The target is an NAD(P)-binding protein from Dothideomycetidae.

Target sequence: MSTVLSLKGKTAIVTGGAGGLGLAITDLFLEAGANVVAIDINTDLVQKFEASHDKLKAIAIEANVTLEDDLEDIFKTTIKRFGQIDIIVNNAGLTDRLDPVGSLEKDLWDRIIAVNLTAPMMVTKLGVNHMLEKKVKGSIINIGSVAALRGFAAGAAYTSSKHGLVGLTKNTAAFYTDKGIRCNAVLPSGMETNISSTIKSINTEGYSTMMKGPVTMVNPHEVAQTVLFLASDASKTVSGSCIATDLGYSAS

Starting minibinder: MELDYTGLTEEQLAKVAEDKKYLDRYAKEGKYTQEQADKMAQNYIIALNAKNNGTDLVPLPFII

Backbone model:
């Protein structure tokens, strides 16, 4: 691995870390010398991860990040296995069905908020308290979206959850940077997935509307490079930043 | 790429043709590749068929 952005001696938790962008982040962090605990709810992705990774440096834990007991077990297991937690990537997320507010069901809103905003809050709470107790100079990276900046990029629930995550990022940085804990967000545009996702009752008018927008597509491996920079000591002065990785989509 | 229009009404075919013009323009402008544009259009067709058939399952080719 390049010596420019080293994570040697550091331990990271990556939620949603066994698939998609999360796996790209996990693999890049391992290549950079970190220990990584990848959290994923998908049993098949966890099993595939375990079959393809060196258990000395990488473990996968099947867990639901919306469950407080699961999160406590993840932190306990990570600390027992690796000693401390230096990096947290809040990447686990749930896409919506592209509903504007008038057709949005409350149950879907609640699910999206729980996964995309409440779970990062709970993970960040546990992470910050651990880092303060152990005097770790840590880095927390929240995976947002261009939907955190623009109203047109997704449905109402997803858009609201990603705007909220920016608030959590800035608040966490404001209260903890002077204690050596940094918190930043990465805001990607569209990323292609190789795994077909099943989403209940997609709103076809929302899909048509979204396709008429000029949303850019980005490579998750290139987005992961920005996450690595924010995780590393190369970004010591960066805290409270929300960095668009969208090929300029949100700048105009 | 050849899109599979099976199952669409004439009104839906017209909507897909209109939306495809935007996707092709943005692909030409480099917002995404032509392959990505075609995949988005095919997924729109799949979503319209799910609506026609009253089913809930629609694959998404990307996340934002």
């Amino acid at each position: 691995m390049s010596t420019v952005l080293s994570l040697k001696g550091k331990t990271a938790i990556v939620t949603g870390g066994a698939g998609g962008l999360g796996l790209a982040i996990t693999d890049l962090f391992l290549e950079a010398g970190a220990n990584v605990v990848a959290i994923d709810i998908n049993t098949d992705l966890v099993q595939k991860f375990e079959a393809s990774h060196d258990k000395l440096k990488a473990i996968a834990i099947e867990a639901n990040v919306t469950l407080e007991d699961d999160l406590e077990d993840i932190f306990k297991t990570t600390i027992k296995r690796f000693g401390q937690i230096d990096i947290i990537v809040n990447n686990a997320g749930l896409t919506d069905r592209l509903d504007p507010v008038g057709s949005l069901e409350k149950d879907l809103w609640d699910r999206i908020i729980a996964v995309n905003l409440t779970a990062p809050m709970m993970v960040t709470k546990l992470g910050v308290n651990h880092m303060l107790e152990k005097k770790v100079k840590g880095s927390i990276i929240n995976i947002g979206s261009v939907a955190a900046l623009r109203g047109f990029a997704a449905g109402a629930a997803y858009t609201s959850s990603k705007h909220g995550l920016v608030g959590l990022t800035k608040n966490t940085a404001a209260f903890y940077t002077d204690k050596g804990i940094r918190c930043n967000a990465v805001l990607p545009s569209g990323m292609e997935t190789n795994i077909s996702s099943t989403i209940k009752s997609i709103n076809t008018e929302g899909y048509s509307t979204m396709m008429k927008g000029p949303v850019t597509m980005v490579n998750p491996h290139e987005v992961a490079q920005t996450v690595l920079f924010l995780a590393s000591d190369a970004s010591k002065t960066v805290s409270g930043s929300c960095i668009a990785t969208d090929l300029g989509y949100s700048a105009s | 790429m050849e899109l599979d229009y099976t199952g669409l009404t004439e009104e839906q075919l017209a909507k897909v043709a209109e939306d495809k013009k935007y996707l092709d323009r943005y692909a030409k402008e480099g917002k995404y590749t032509q392959e990505q544009a075609d995949k988005m259009a095919q997924n729109y067709i799949i979503a319209l068929n799910a609506k026609n058939n009253g089913t809930d399952l629609v694959p998404l080719p990307f996340i934002i």

All structures and outcomes below come from a structural model and remain predictions, unconfirmed by experiment.

## Positions 31 and 63

The first mutant, K31->L with I63->D, left predicted binding about unchanged and was not kept. L31 added contact with the target's P214, while D63 lost isoleucine's packing against the target's T95 and M191. Both retained their backbone hydrogen bonds, and the side-chain gain and loss may have offset each other.

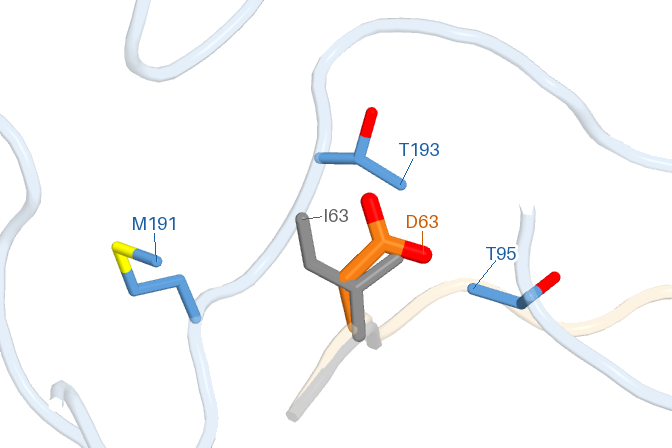
I63->D beside the target's T95, M191 and T193, with the old side chain gray, the new one orange and target residues blue. Only one of the repeated predictions is pictured each time, with dashes for its possible hydrogen bonds; the discussion ignores those that don't recur across predictions.

## Positions 31 and 61

K31->Y with P61->F gave a better predicted binder, the new best design so far. Y31 lay against the target's P214 as well as T216. F61 added packing on the target's E192 and further hydrogen bonding to T193, plausibly because phenylalanine has the backbone NH that proline lacks. Either swap could account for the gain.

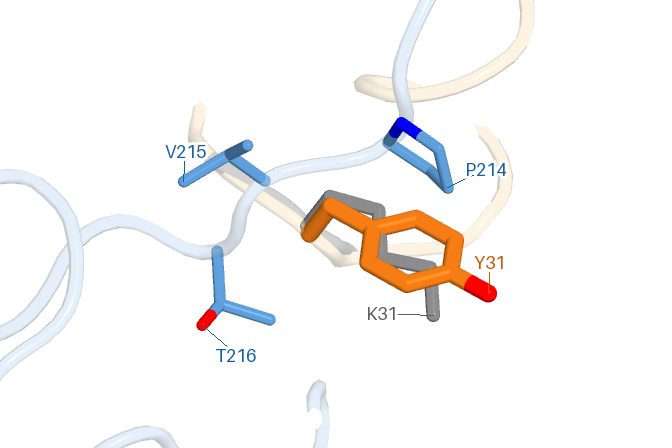
K31->Y with the target's P214, V215 and T216.

## Position 32

Y32->M was predicted to be tolerated, but brought no gain and was set aside. Methionine kept tyrosine's contact with the target's M217 and also reached V215, though the binder's Y26 and Y31 lost some packing. A flexible hydrophobic chain apparently could stand in for the ring here.

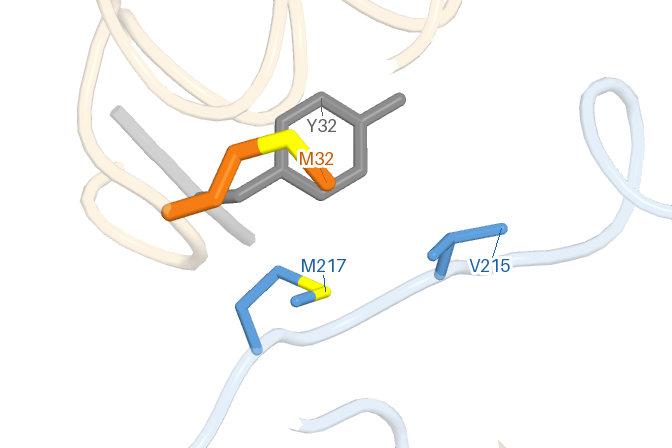
Y32->M with the target's V215 and M217.

## Positions 15, 19 and 61

Combining K15->T, D19->R and F61->Y sharply reduced predicted binding. K15 and D19, on the first helix, had both hydrogen-bonded to the target's S208. Arginine may have brought unwelcome positive charge near the target's K212, but the model could not place this mutant reliably, so the cause is uncertain.

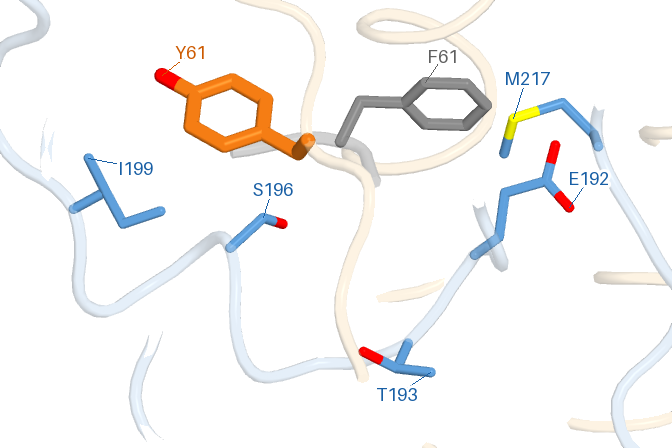
F61->Y with the target's E192, T193, I199 and M217.

## Positions 26 and 61

Y26->P with F61->Y was also predicted to be severely damaging, leaving no dependable arrangement to inspect. Y26 had covered the target's K212, G213 and P214 and hydrogen-bonded to the K212 backbone. Proline removes that ring and tends to break helices. F61->Y appeared in both this mutant and the previous one, however, and may share the blame.

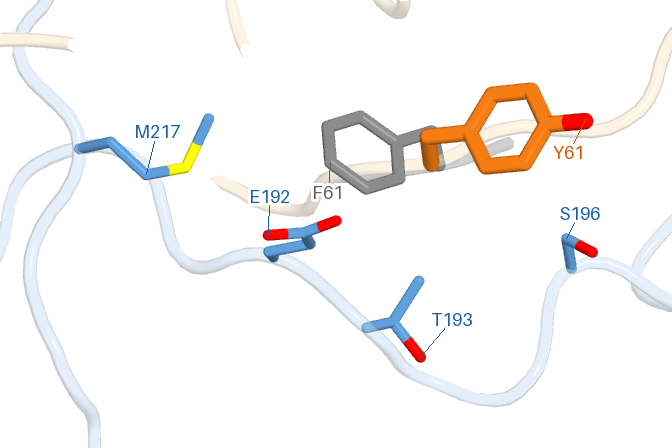
F61->Y near the target's E192, T193, S196 and M217.

## Position 19

D19->L alone improved predicted binding and was carried forward. Aspartate had hydrogen-bonded to the target's S208 and touched M211. Leucine gave up the bond but packed against S208, M211 and K212. This face of the target helix seems to reward nonpolar contact, which even lysine can offer through its long carbon chain.

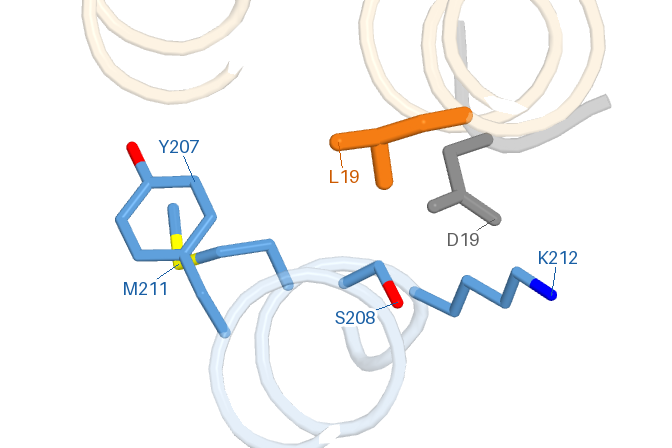
D19->L with the target's Y207, S208, M211 and K212.

## Positions 46, 57 and 62

Together, I46->E, L57->D and F62->W were predicted to be advantageous, and all three joined the best design so far. In the binder's tail, F62 had rested on the target's E192 and M217. The larger W62 lay against Y207, M210 and M211, hydrogen-bonding to Y207. D57 only grazed the target's K200, where leucine had packed, and position 46 made no lasting contact before or after. Tryptophan is a plausible source of the gain, though it was not isolated.

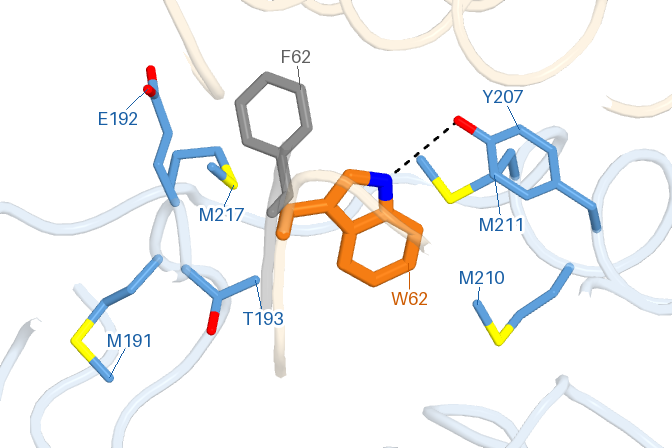
F62->W among the target's E192, Y207, M210, M211 and M217.

## Positions 26, 51 and 64

The mutant carrying Y26->V, K51->Q and I64->S was a far poorer predicted binder. Valine held none of Y26's contacts with the target's K212 to P214. At the binder's C-terminus, S64 kept the backbone hydrogen bonds to the target's S145 and Y158, but traded packing on A153, S189 and V215 for a hydrogen bond to A153. Q51 gained one to the target's T204. The new polar contacts probably could not repay the lost packing.

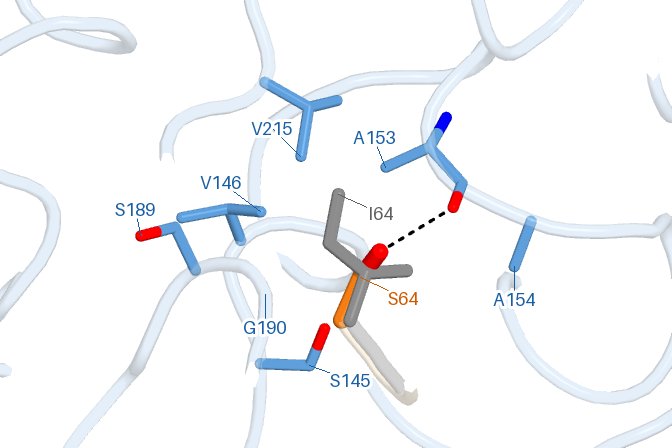
I64->S with the target's S145, A153, S189 and V215.

## Positions 32 and 62

Predicted binding fell with Y32->M and W62->F. M32 touched the target's V215 and M217, as tyrosine had. F62 kept tryptophan's packing partners but could not hydrogen-bond to the target's Y207. Since Y32->M had been tolerated in an earlier design, suspicion falls mainly on the smaller ring at 62.

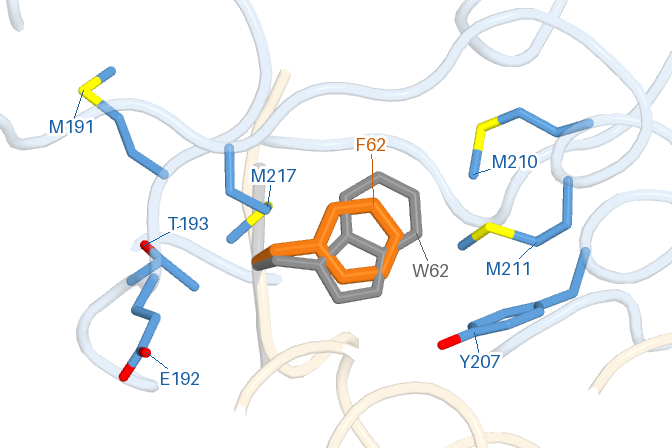
W62->F with the target's Y207, M210 and M211.

## Positions 40 and 51

M40->F and K51->E, both on the second helix, improved predicted binding and gave a new best design so far. F40 met the same target residues as methionine, Y207, M211 and M217, perhaps fitting them more snugly. E51 packed against and hydrogen-bonded to the target's T204, which lysine had only brushed. The credit cannot be divided. W62 lost its hydrogen bond to Y207 here, suggesting that its bulk mattered more than that bond.

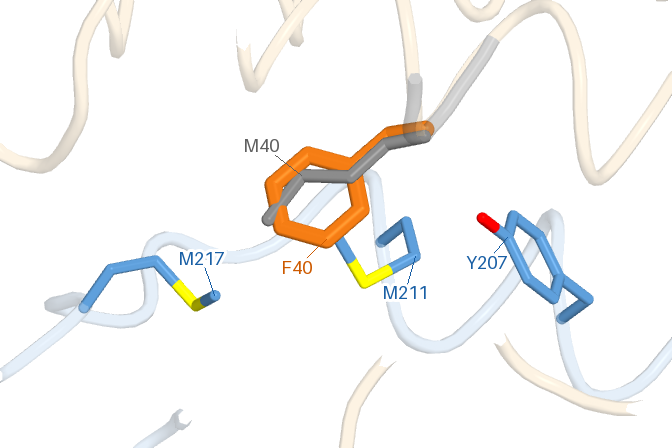
M40->F with the target's Y207, M211 and M217.

## Positions 32 and 58

Y32->I with V58->A made a poorer predicted binder. I32 kept the target's V215 and M217 and added T216, while the backbone hydrogen bond at 58 moved from the target's S201 to K200. Farther away, the binder's E18 lost its salt bridge to K212. A shift in the overall fit may explain the drop, since the local contacts hardly do.

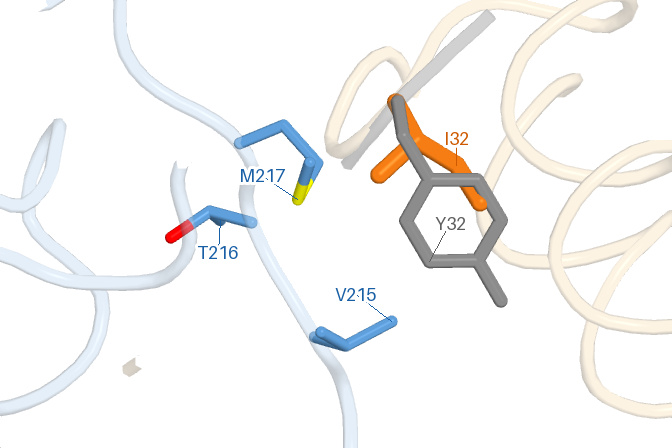
Y32->I with the target's V215, T216 and M217.

## Positions 19, 39 and 48

L19->Y, K39->Q and L48->S together were predicted to be very damaging, and no trustworthy complex emerged. L19 had fitted along the target's Y207, S208, M211 and K212, where tyrosine may be too bulky. The other swaps removed the charge that paired with the target's E192 and the leucine that covered T204. Any of these could have contributed.

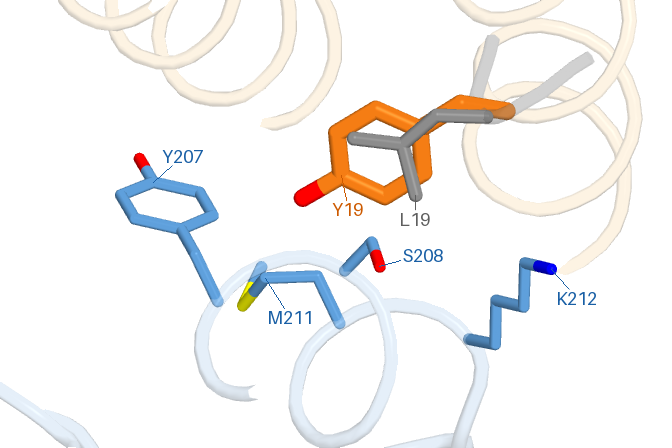
L19->Y with the target's Y207, S208, M211 and K212.

## Position 44

On its own, Y44->L reduced predicted binding. Tyrosine had spanned the target's T204, Y207 and S208, whereas leucine no longer reached S208, and the neighboring binder residue N43 lost contact with Y207. The broad ring probably covers this helix better than a shorter hydrophobic chain.

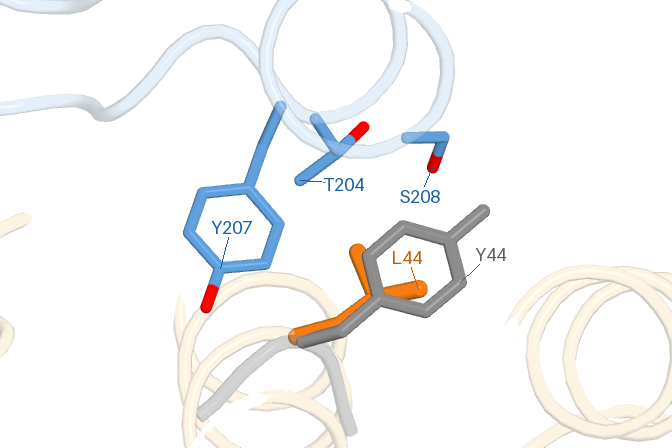
Y44->L with the target's T204, Y207 and S208.

## Positions 26, 44 and 63

With Y26->D, Y44->R and I63->L, predicted binding dropped steeply. The model found no convincing way to seat the binder. Replacing both tyrosines with charged residues likely cost packing along the target's T204 to P214 stretch. The effect of leucine at 63, where isoleucine had touched the target's T95 and M191, cannot be separated out.

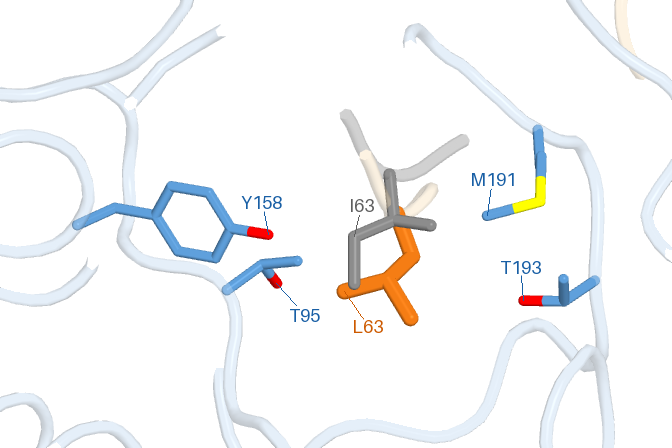
I63->L with the target's T95, Y158, M191 and T193.

## Position 63

I63->V made no appreciable difference to predicted binding and was not adopted. Valine preserved the packing on the target's T95 and M191 and the backbone hydrogen bond to M191, and also touched T193. With aspartate tolerated earlier in a double swap, the backbone may matter more here than the side chain.

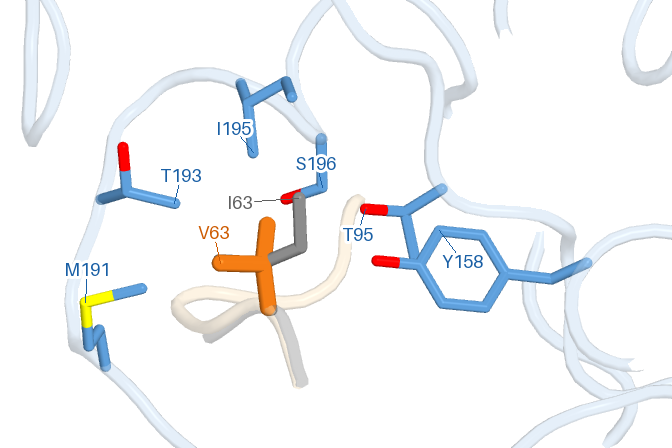
I63->V with the target's T95, M191 and T193.

## Position 47

A47->I was predicted to be damaging. Alanine had touched the target's I202, and isoleucine reached T204 and Y207 too. But the binder's E51 lost its hydrogen bond to T204, V58 its backbone bond to S201, and L60 its contact with L98. The extra bulk may have nudged the helix and tail out of place.

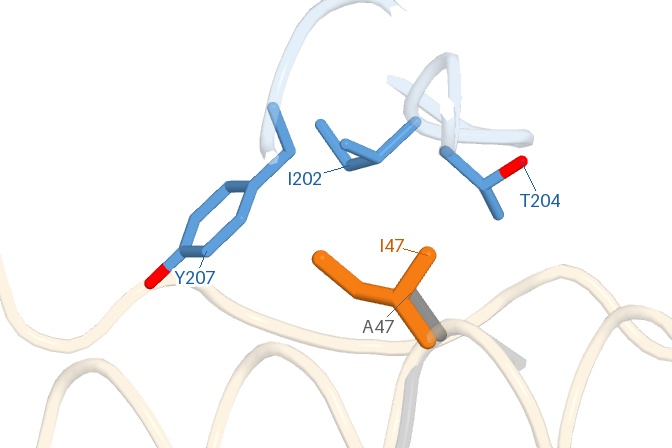
A47->I with the target's I202, T204 and Y207.

## What the predictions favor

The best design overall, a far better predicted binder than the start, carried D19->L, K31->Y, M40->F, I46->E, K51->E, L57->D, P61->F and F62->W.

Final sequence: MELDYTGLTEEQLAKVAELKKYLDRYAKEGYYTQEQADKFAQNYIEALNAENNGTDDVPLFWII

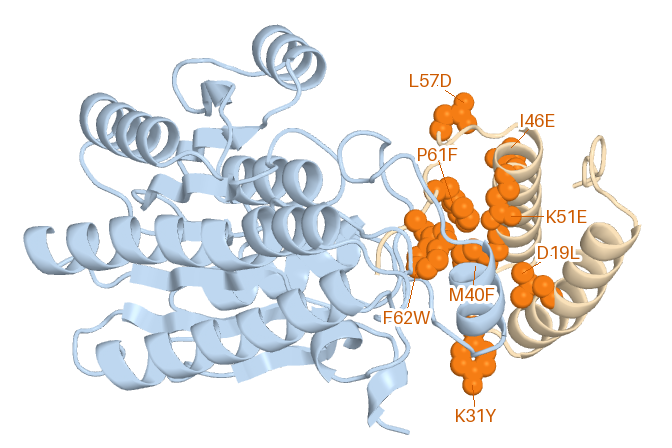
The final complex, with the target pale blue, the binder pale orange and side chains that differ from the start as orange spheres.

The predictions favor broad nonpolar coverage of the target's T204 to M217 stretch. On the binder, the clearest preferences are leucine over aspartate at 19 and tyrosine over leucine at 44. Aromatic residues at 26, 31, 32, 40 and 61, and tryptophan at 62, fill out the favored interface, although that evidence comes mostly from combined swaps and methionine could serve at 32.

The favored tail grips the target's S201, T193, M191, S145 and Y158 through its backbone and ends in a hydrophobic residue at 64. Around this, acidic E18 pairs with the target's K212, basic K39 with E192, and E51 hydrogen-bonds to T204.

The predictions argue against enlarging A47, shrinking Y44 or W62, and combinations that remove Y26 or put arginine or tyrosine at 19 or tyrosine at 61. They favor side chains that fill the available space without displacing their neighbors.